User: The target is a bacterial cupin domain-containing protein.

Target sequence: MGHGERFASRVALIAPKVGAQKLGYNVTIIPPGKRAFPLHNHHVNEEMFFVLEGEGELRLRDERHPIRRGDVIACPPGGPESAHQIINTSDSVELKLFAVSTKMMPEVVDYPDSGRFGVLAELGTDAEGKPRTFRYIGREKESLDYWEGNE

Starting minibinder sequence: SEYTEEELQGMTIDQLMAVMGGQEIEVVEEDFSFEEDIKSILSDPEERAAMKAAPVRVLAGSGDGKGIVKMTLVEFIRAAAPFNPAARELAKQL

Modelled complex:
């Protein structure tokens, strides 16, 4: 596996075409040798994938599982011990997944490969009346003192 | 890249987290049809036989519980037959 741009994906929309209200879902296409996301787990939202075409590998906790057309991958909420990553291990064939998740806010994600966490939340509205999105990536070890600036 | 409201609505939580972090995800039109795939499978005896023998696997991402369940398509259809009329009809054909 080379370094640099190991991540790529494309999506073909489904959810907005059929009236989805609480779920996001689409056909996710991962090019040969790529992955869509770092190894991660969600504390709030649930994900599910169906392998539509191609084959690859699922990293699941400390294990690696071959995946193929017809497999169901279930990713309920959990801590870093439940982290997952889908990898297209083919040199030439695209991996196509029917990808589904809940989209509840706020969300907290762990990224165990890099020792980071992420937050995604909607915190009020911006000046144009649209939801203000808050996104933060950090390390727990770099947390500030609760009383800093209040001595 | 900016995304339309419709594009964001179609994204999973993974994809939302990624695009908010600056990753570019291309939105495409995919010529995909479950009906055509099903017709192709049903018209090919070897593919149909392979799918009947293939395990349905569920891989879970949390806890000590084993989420990997292996059963053939035939076993799955027969397990659903008591609770689903369409599965019961398919079970008669297998």
């Amino acid at each position: 596996m080379g370094h640099g741009e190991r991540f790529a994906s494309r999506v073909a929309l489904i959810a907005p075409k059929v009236g989805a209200q609480k779920l996001g879902y689409n056909v996710t296409i991962i090019p040969p040798g790529k992955r869509a996301f770092p190894l991660h787990n969600h504390h709030v939202n649930e994900e599910m994938f169906f392998v539509l075409e191609g084959e690859g590998e699922l990293r699941l906790r400390d294990e690696r599982h071959p995946i193929r057309r017809g497999d169901v991958i279930a990713c309920p909420p959990g801590g870093p011990e439940s982290a997952h990553q889908i990898i297209n291990t083919s040199d030439s064939v695209e991996l196509k997944l029917f990808a589904v998740s809940t989209k509840m806010m706020p969300e907290v994600v762990d990224y165990p490969d890099s020792g980071r966490f992420g937050v995604l939340a909607e915190l009020g509205t911006d000046a144009e009346g649209k939801p203000r999105t808050f996104r933060y990536i950090g390390r727990e070890k770099e947390s500030l003192d609760y009383w800093e600036g209040n001595e | 890249s900016e995304y339309t409201e419709e594009e964001l609505q179609g994204m999973t939580i993974d994809q939302l987290m990624a695009v908010m972090g600056g990753q570019e995800i291309e939105v495409v039109e995919e010529d995909f049809s479950f009906e055509e795939d099903i017709k192709s499978i049903l018209s090919d005896p070897e593919e149909r036989a392979a799918m009947k023998a293939a395990p349905v696997r569920v891989l879970a991402g949390s806890g000590d519980g084993k989420g990997i369940v292996k059963m053939t398509l035939v076993e799955f259809i027969r397990a659903a037959a008591p609770f689903n009329p369409a599965a019961r009809e398919l079970a008669k054909q297998l």

Every structure and every effect on binding here is a computational prediction, not a measurement.

The first mutant has M to N at position 11 and Q to L at position 15. M11's backbone hydrogen-bonds to target K103, while Q15 hydrogen-bonds to target N26 and T28 and rests against F37. Does the pair make the binder bind better?

Reply: No, it is predicted to bind worse, with no reliable placement on the target. Leucine cannot form glutamine's side-chain hydrogen bonds, a plausible cost, but the two mutations aren't separated. The starting design remains the template, the best so far.

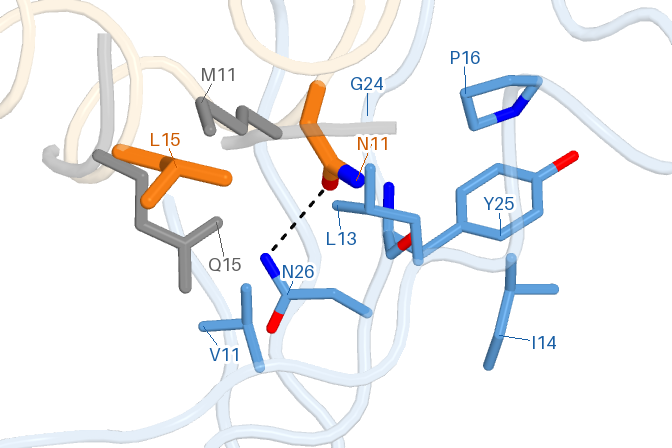
M to N at position 11 and Q to L at position 15 near target Y25 and N26, with old side chains gray, new ones orange and target residues blue. In every panel, a dashed line is a polar contact in that particular model; the text goes by what most predictions agree on, which may be fewer bonds.

User: Determine whether binding rises after A to S at position 60. This strand alanine only grazes target L60 and A74.

Reply: Yes, predicted binding rises. S60 lightly touches target L60, E81 and S82, and binder F32 gains contacts with target I14 and V27. A small polar residue may suit the neighboring glutamate and serine, though no new hydrogen bond appears. S60 joins the template.

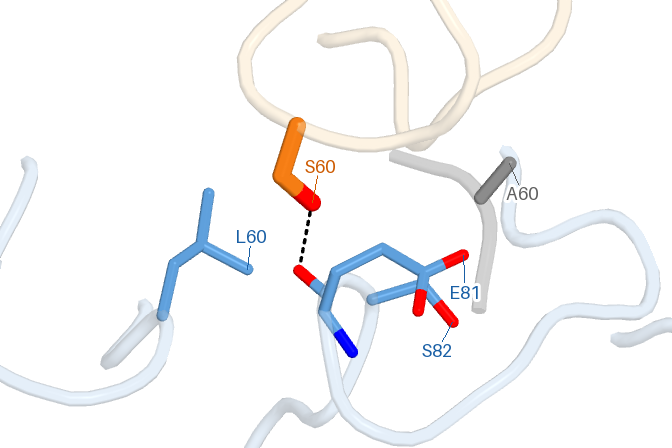
A to S at position 60 near target L60, E81 and S82, with the old binder overlaid on the new pose.

User: I need a binder at least as good as the template. F32 lies against target I14 and V27. Does F to L at position 32 clear that bar?

Reply: No, it is predicted to fall short. Leucine keeps target V27 but loses I14, suggesting that the larger ring covers this hydrophobic patch better.

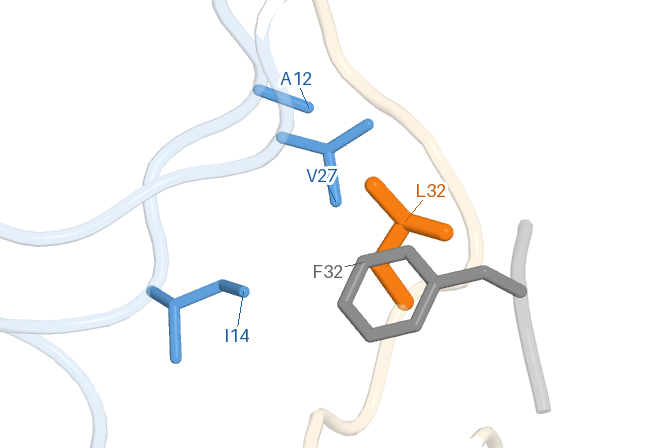
F to L at position 32, with target A12, I14 and V27.

User: Binder E29 forms a salt bridge with target K17. Does E to Q at position 29 improve binding?

Reply: No, modelled binding is weaker. Q29 holds no lasting contact with the target. Glutamine is similar in size but neutral, so the negative charge probably matters opposite this lysine.

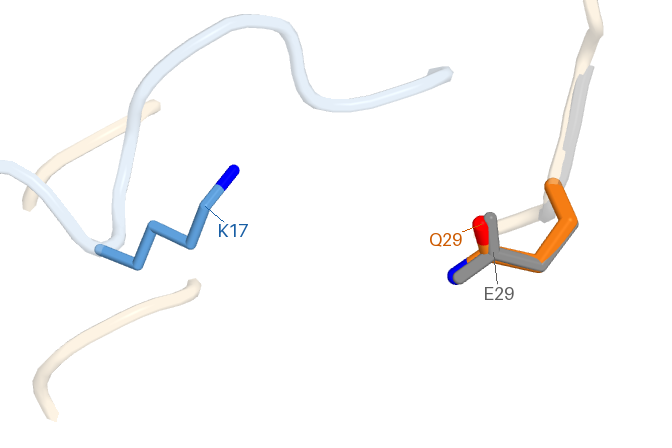
E to Q at position 29, with target K17.

User: G21, in the binder's second helix, just brushes target R135. Determine whether binding rises after G to E at position 21.

Reply: No, it stays about flat in the prediction. E21 makes a salt bridge with target R135 and touches I137, but binder F32 and F34 lose target I14, perhaps offsetting the gain. The template keeps glycine.

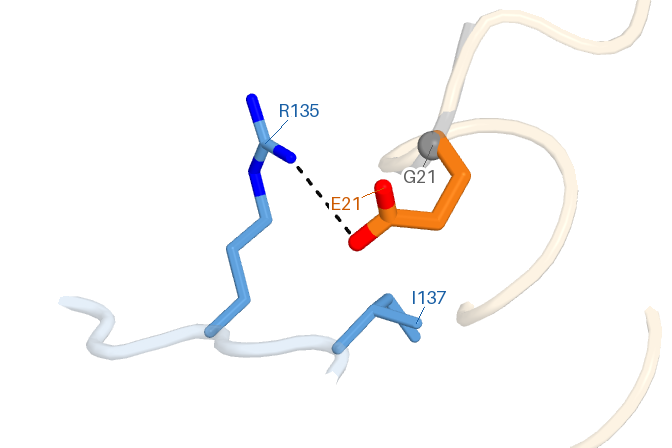
G to E at position 21, with target R135 and I137.

User: Q9 sits against target P16 and hydrogen-bonds to the backbone of A20, while its own backbone binds K103. Is Q to A at position 9 at least as good as the template?

Reply: No, it is expected to bind less well. Only the backbone bond to target K103 survives. Alanine is short and lacks a side-chain amide, which likely explains losing both P16 and A20.

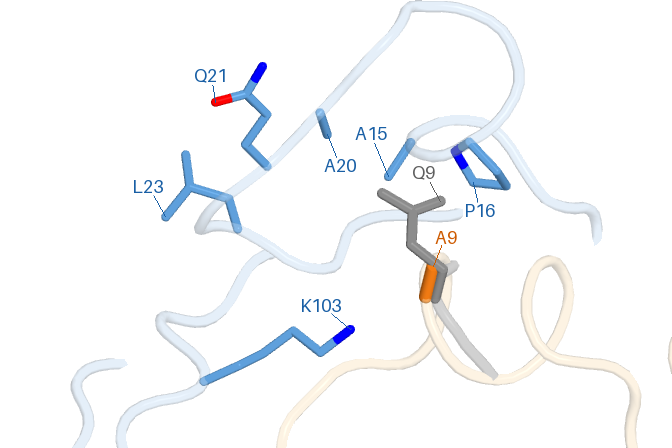
Q to A at position 9, with target P16, A20 and K103.

User: What about I to Y at position 25 with E to D at position 30? I25 leans on target R10 and V11, and E30 on A12. Does binding go up?

Reply: No, predicted binding drops, and the binder finds no trustworthy pose. Tyrosine may be too bulky beside the target strand, or aspartate too short, but either mutation could be responsible.

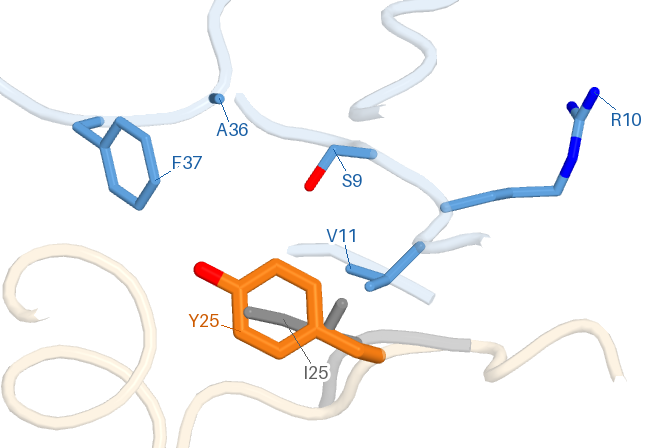
I to Y at position 25, with target S9, R10 and V11.

User: D37, in the third helix, makes only glancing contact with target L52 and R69. Determine whether D to V at position 37 raises binding.

Reply: Yes, computed binding rises. V37 settles against target L52. A leucine surface offers a carboxylate nothing in return for shedding water, so a small hydrophobic side chain is probably the better partner. V37 is carried forward.

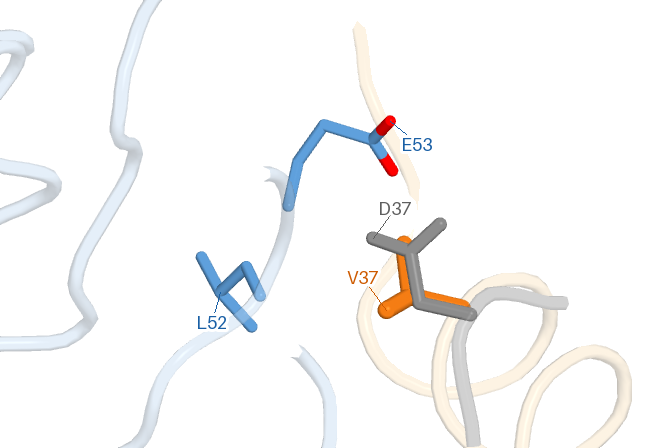
D to V at position 37, with target L52 and E53.

User: Binder E75, in the fifth helix, has no stable target contact. Does E to Q at position 75 at least match the template?

Reply: Yes, and it is predicted to surpass it. Q75 has no stable contact either. Binder I41 gains target F50 and binder I68 gains H84, while other contacts fade, so the cause is unclear. Q75 enters the template.

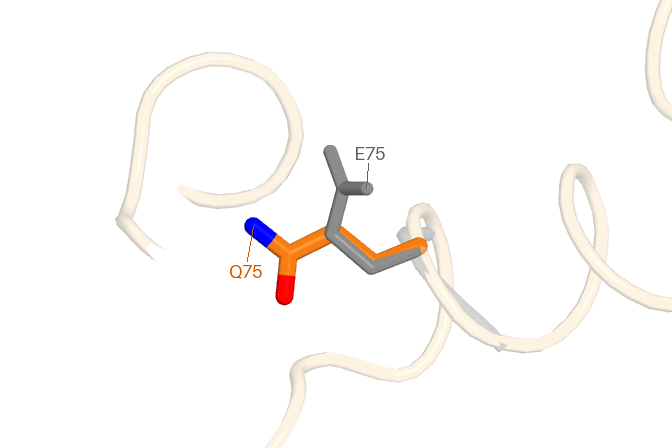
E to Q at position 75, with no target residue close enough to draw.

User: Binder S62 is a loop residue that skims target E81. Does S to A at position 62 help binding?

Reply: No, the prediction is for weaker binding. A62 skims target P76 instead, and binder K70 loses its hydrogen bond to the backbone of target P66. The hydroxyl may help shape the loop, but such faint contacts explain little.

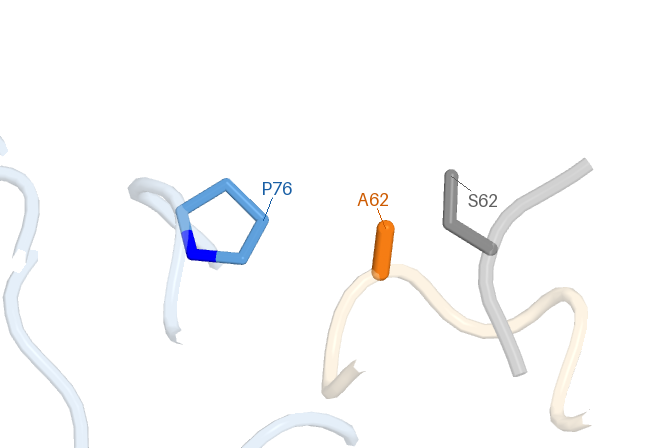
S to A at position 62 near target P76, with the old binder overlaid on the new pose.

User: Determine whether binding rises after S to D at position 33 plus R to E at position 57. Neither residue keeps a regular target contact in the current template.

Reply: Yes, it is predicted to rise. The new residues make no regular contact either, but binder Q23 now hydrogen-bonds to the backbone of target A36, F32 reaches target K96, and F34 reaches target V27. The effect looks indirect and can't be assigned to one mutation. The template takes both.

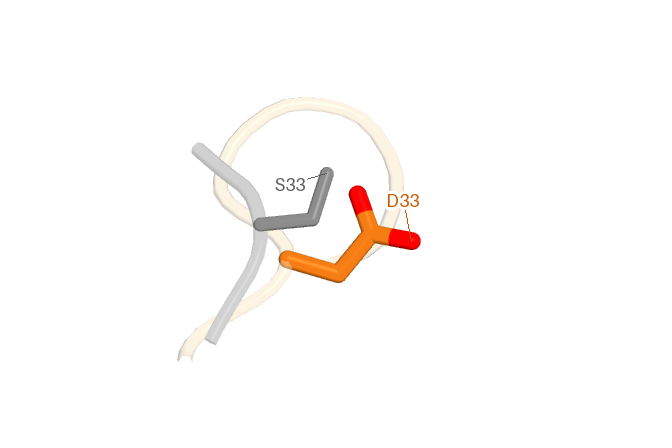
S to D at position 33, with no target residue near enough to show.

User: Binder M71 touches target V72 and pairs with it backbone to backbone. Does M to V at position 71 hold up against the template?

Reply: Yes, it roughly matches it in the prediction. Valine keeps both interactions, as one might expect of a hydrophobic residue that favors strands. With no clear gain, M71 stays.

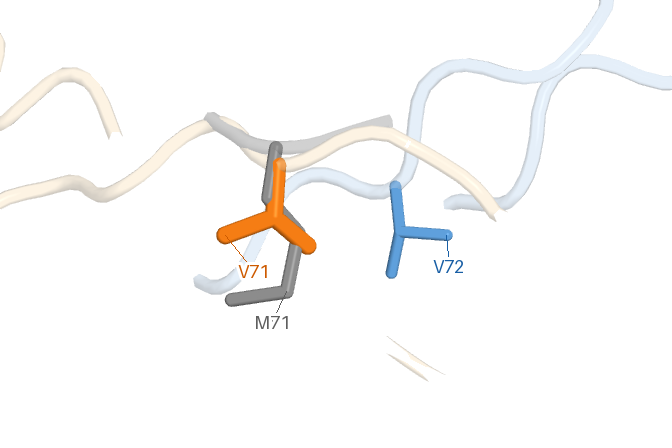
M to V at position 71, with target V72.

User: Binder K70 hydrogen-bonds to the backbone of target P66. Does K to I at position 70 make it bind better?

Reply: No, predicted binding stays about the same. Isoleucine gives up the hydrogen bond and lies against target D71 and I73, so packing may compensate. The template keeps lysine.

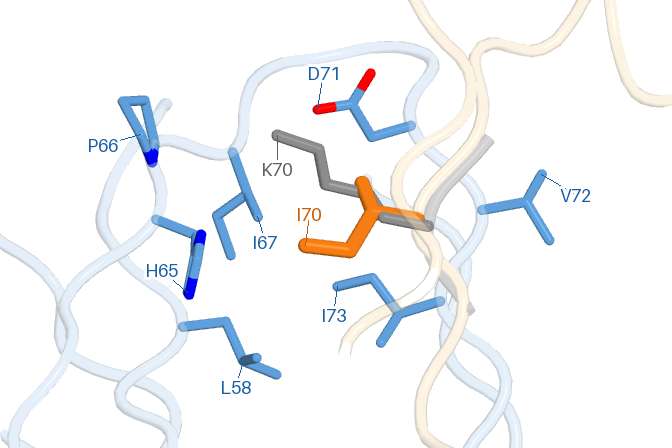
K to I at position 70, with target P66, D71 and I73.

User: Binder I41 nestles against target F50, R69 and G70, and binder F76 against target V72. Determine whether binding rises after I to F at position 41 with F to W at position 76.

Reply: No, modelled binding falls sharply. F41 keeps the same partners, but W76 loses target V72, binder V37 loses target L52, and binder F34 loses target V27. The larger side chains may wedge the surfaces apart, though their shares are unknown.

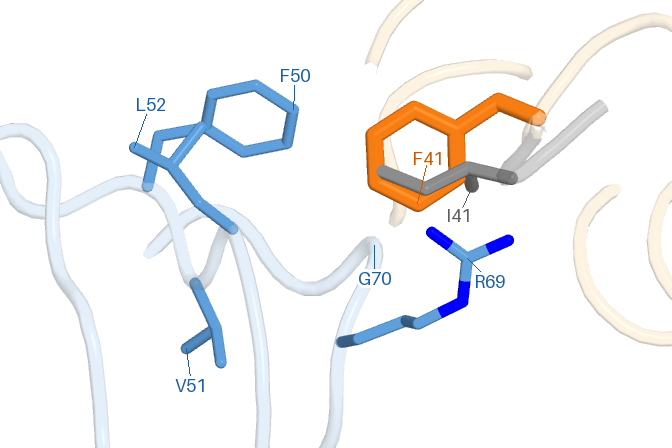
I to F at position 41, with target F50, L52, R69 and G70.

User: Take binder K70 again, with its bond to the backbone of target P66. Does K to E at position 70 meet the template's standard?

Reply: No, it is predicted to fall far short. Glutamate cannot donate that bond, and it puts a negative charge beside target D71. Since isoleucine also loses the bond and is tolerated, repulsion is the likelier cause.

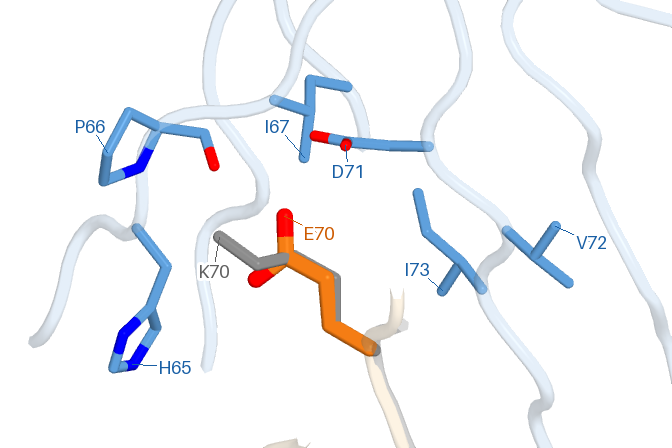
K to E at position 70, with target P66, D71 and I73.

User: Does I to F at position 41 with M to I at position 71 improve binding? I41 contacts target F50, R69 and G70, and M71 pairs with target V72.

Reply: No, computed binding is worse. Both positions keep their partners, but binder V37 loses target L52 and binder F76 loses target V72. Both mutants carrying F41 lose the V37 contact, and valine is tolerated at 71, so crowding by F41 is the main suspect, though it is never tried alone.

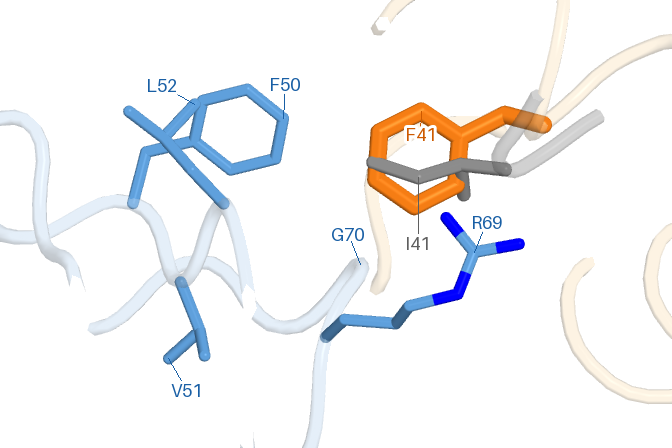
I to F at position 41, from the mutant paired with I71, beside target F50, L52 and G70.

User: Determine whether binding rises after K to R at position 70 with L to R at position 73. K70 bonds to the backbone of target P66. Binder L73 rests on target F50 and G70 and shares a backbone hydrogen bond with G70.

Reply: No, predicted binding falls steeply. R70 keeps the P66 bond and adds a salt bridge with target D71, though it sits near the like-charged R68. R73 loses all of leucine's contacts. Placing a charge on the hydrophobic F50 patch is the likelier problem, but the pair doesn't isolate it.

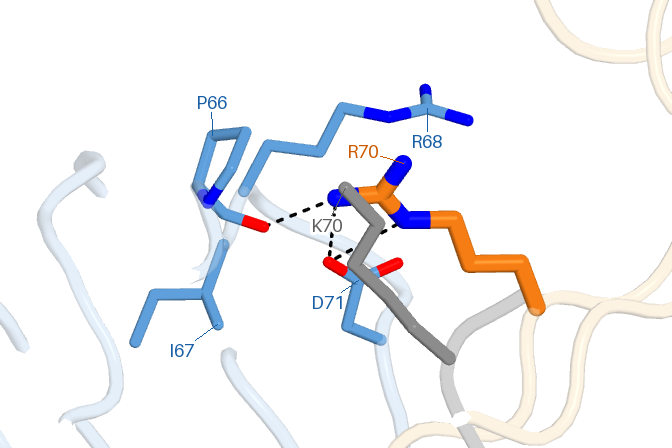
K to R at position 70 near target P66, R68 and D71, with the old binder overlaid on the new pose.

User: Which design is best overall?

Reply: It carries S to D at position 33, D to V at position 37, R to E at position 57, A to S at position 60 and E to Q at position 75. It is predicted to bind far better than the start, with a confidently modelled interface.

Final sequence: SEYTEEELQGMTIDQLMAVMGGQEIEVVEEDFDFEEVIKSILSDPEERAAMKAAPVEVLSGSGDGKGIVKMTLVQFIRAAAPFNPAARELAKQL

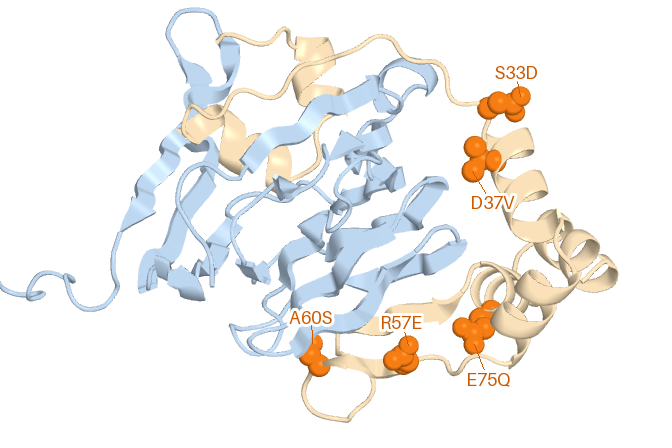
The final complex, with the target pale blue, the binder pale orange and side chains that differ from the start as orange spheres.

User: What does this target want from a binder?

Reply: The predictions favor backbone pairing along target V11 and V72, through binder E26, V28 and M71, backed by well-fitted hydrophobic side chains. These include an aromatic at 32 near target V27, valine at 37 on target L52, and probably isoleucine at 41 and leucine at 73 on target F50, with phenylalanine at 76 on target V72.

They also favor particular polar partners: glutamine at 9 for the backbone of target A20, an acid at 29 for target K17, and serine at 60 and 62 near target E81. Binder D14 and Q15 hydrogen-bond to target H40 and H42 and to N26 and T28, respectively, though neither is tested alone. Position 70 accepts lysine or isoleucine, and 71 methionine or valine.

They argue against a negative charge facing target D71 and against shortening the side chains at 9 and 32. Less certainly, they disfavor extra bulk at 25, 41 or 76 and a charge at 73.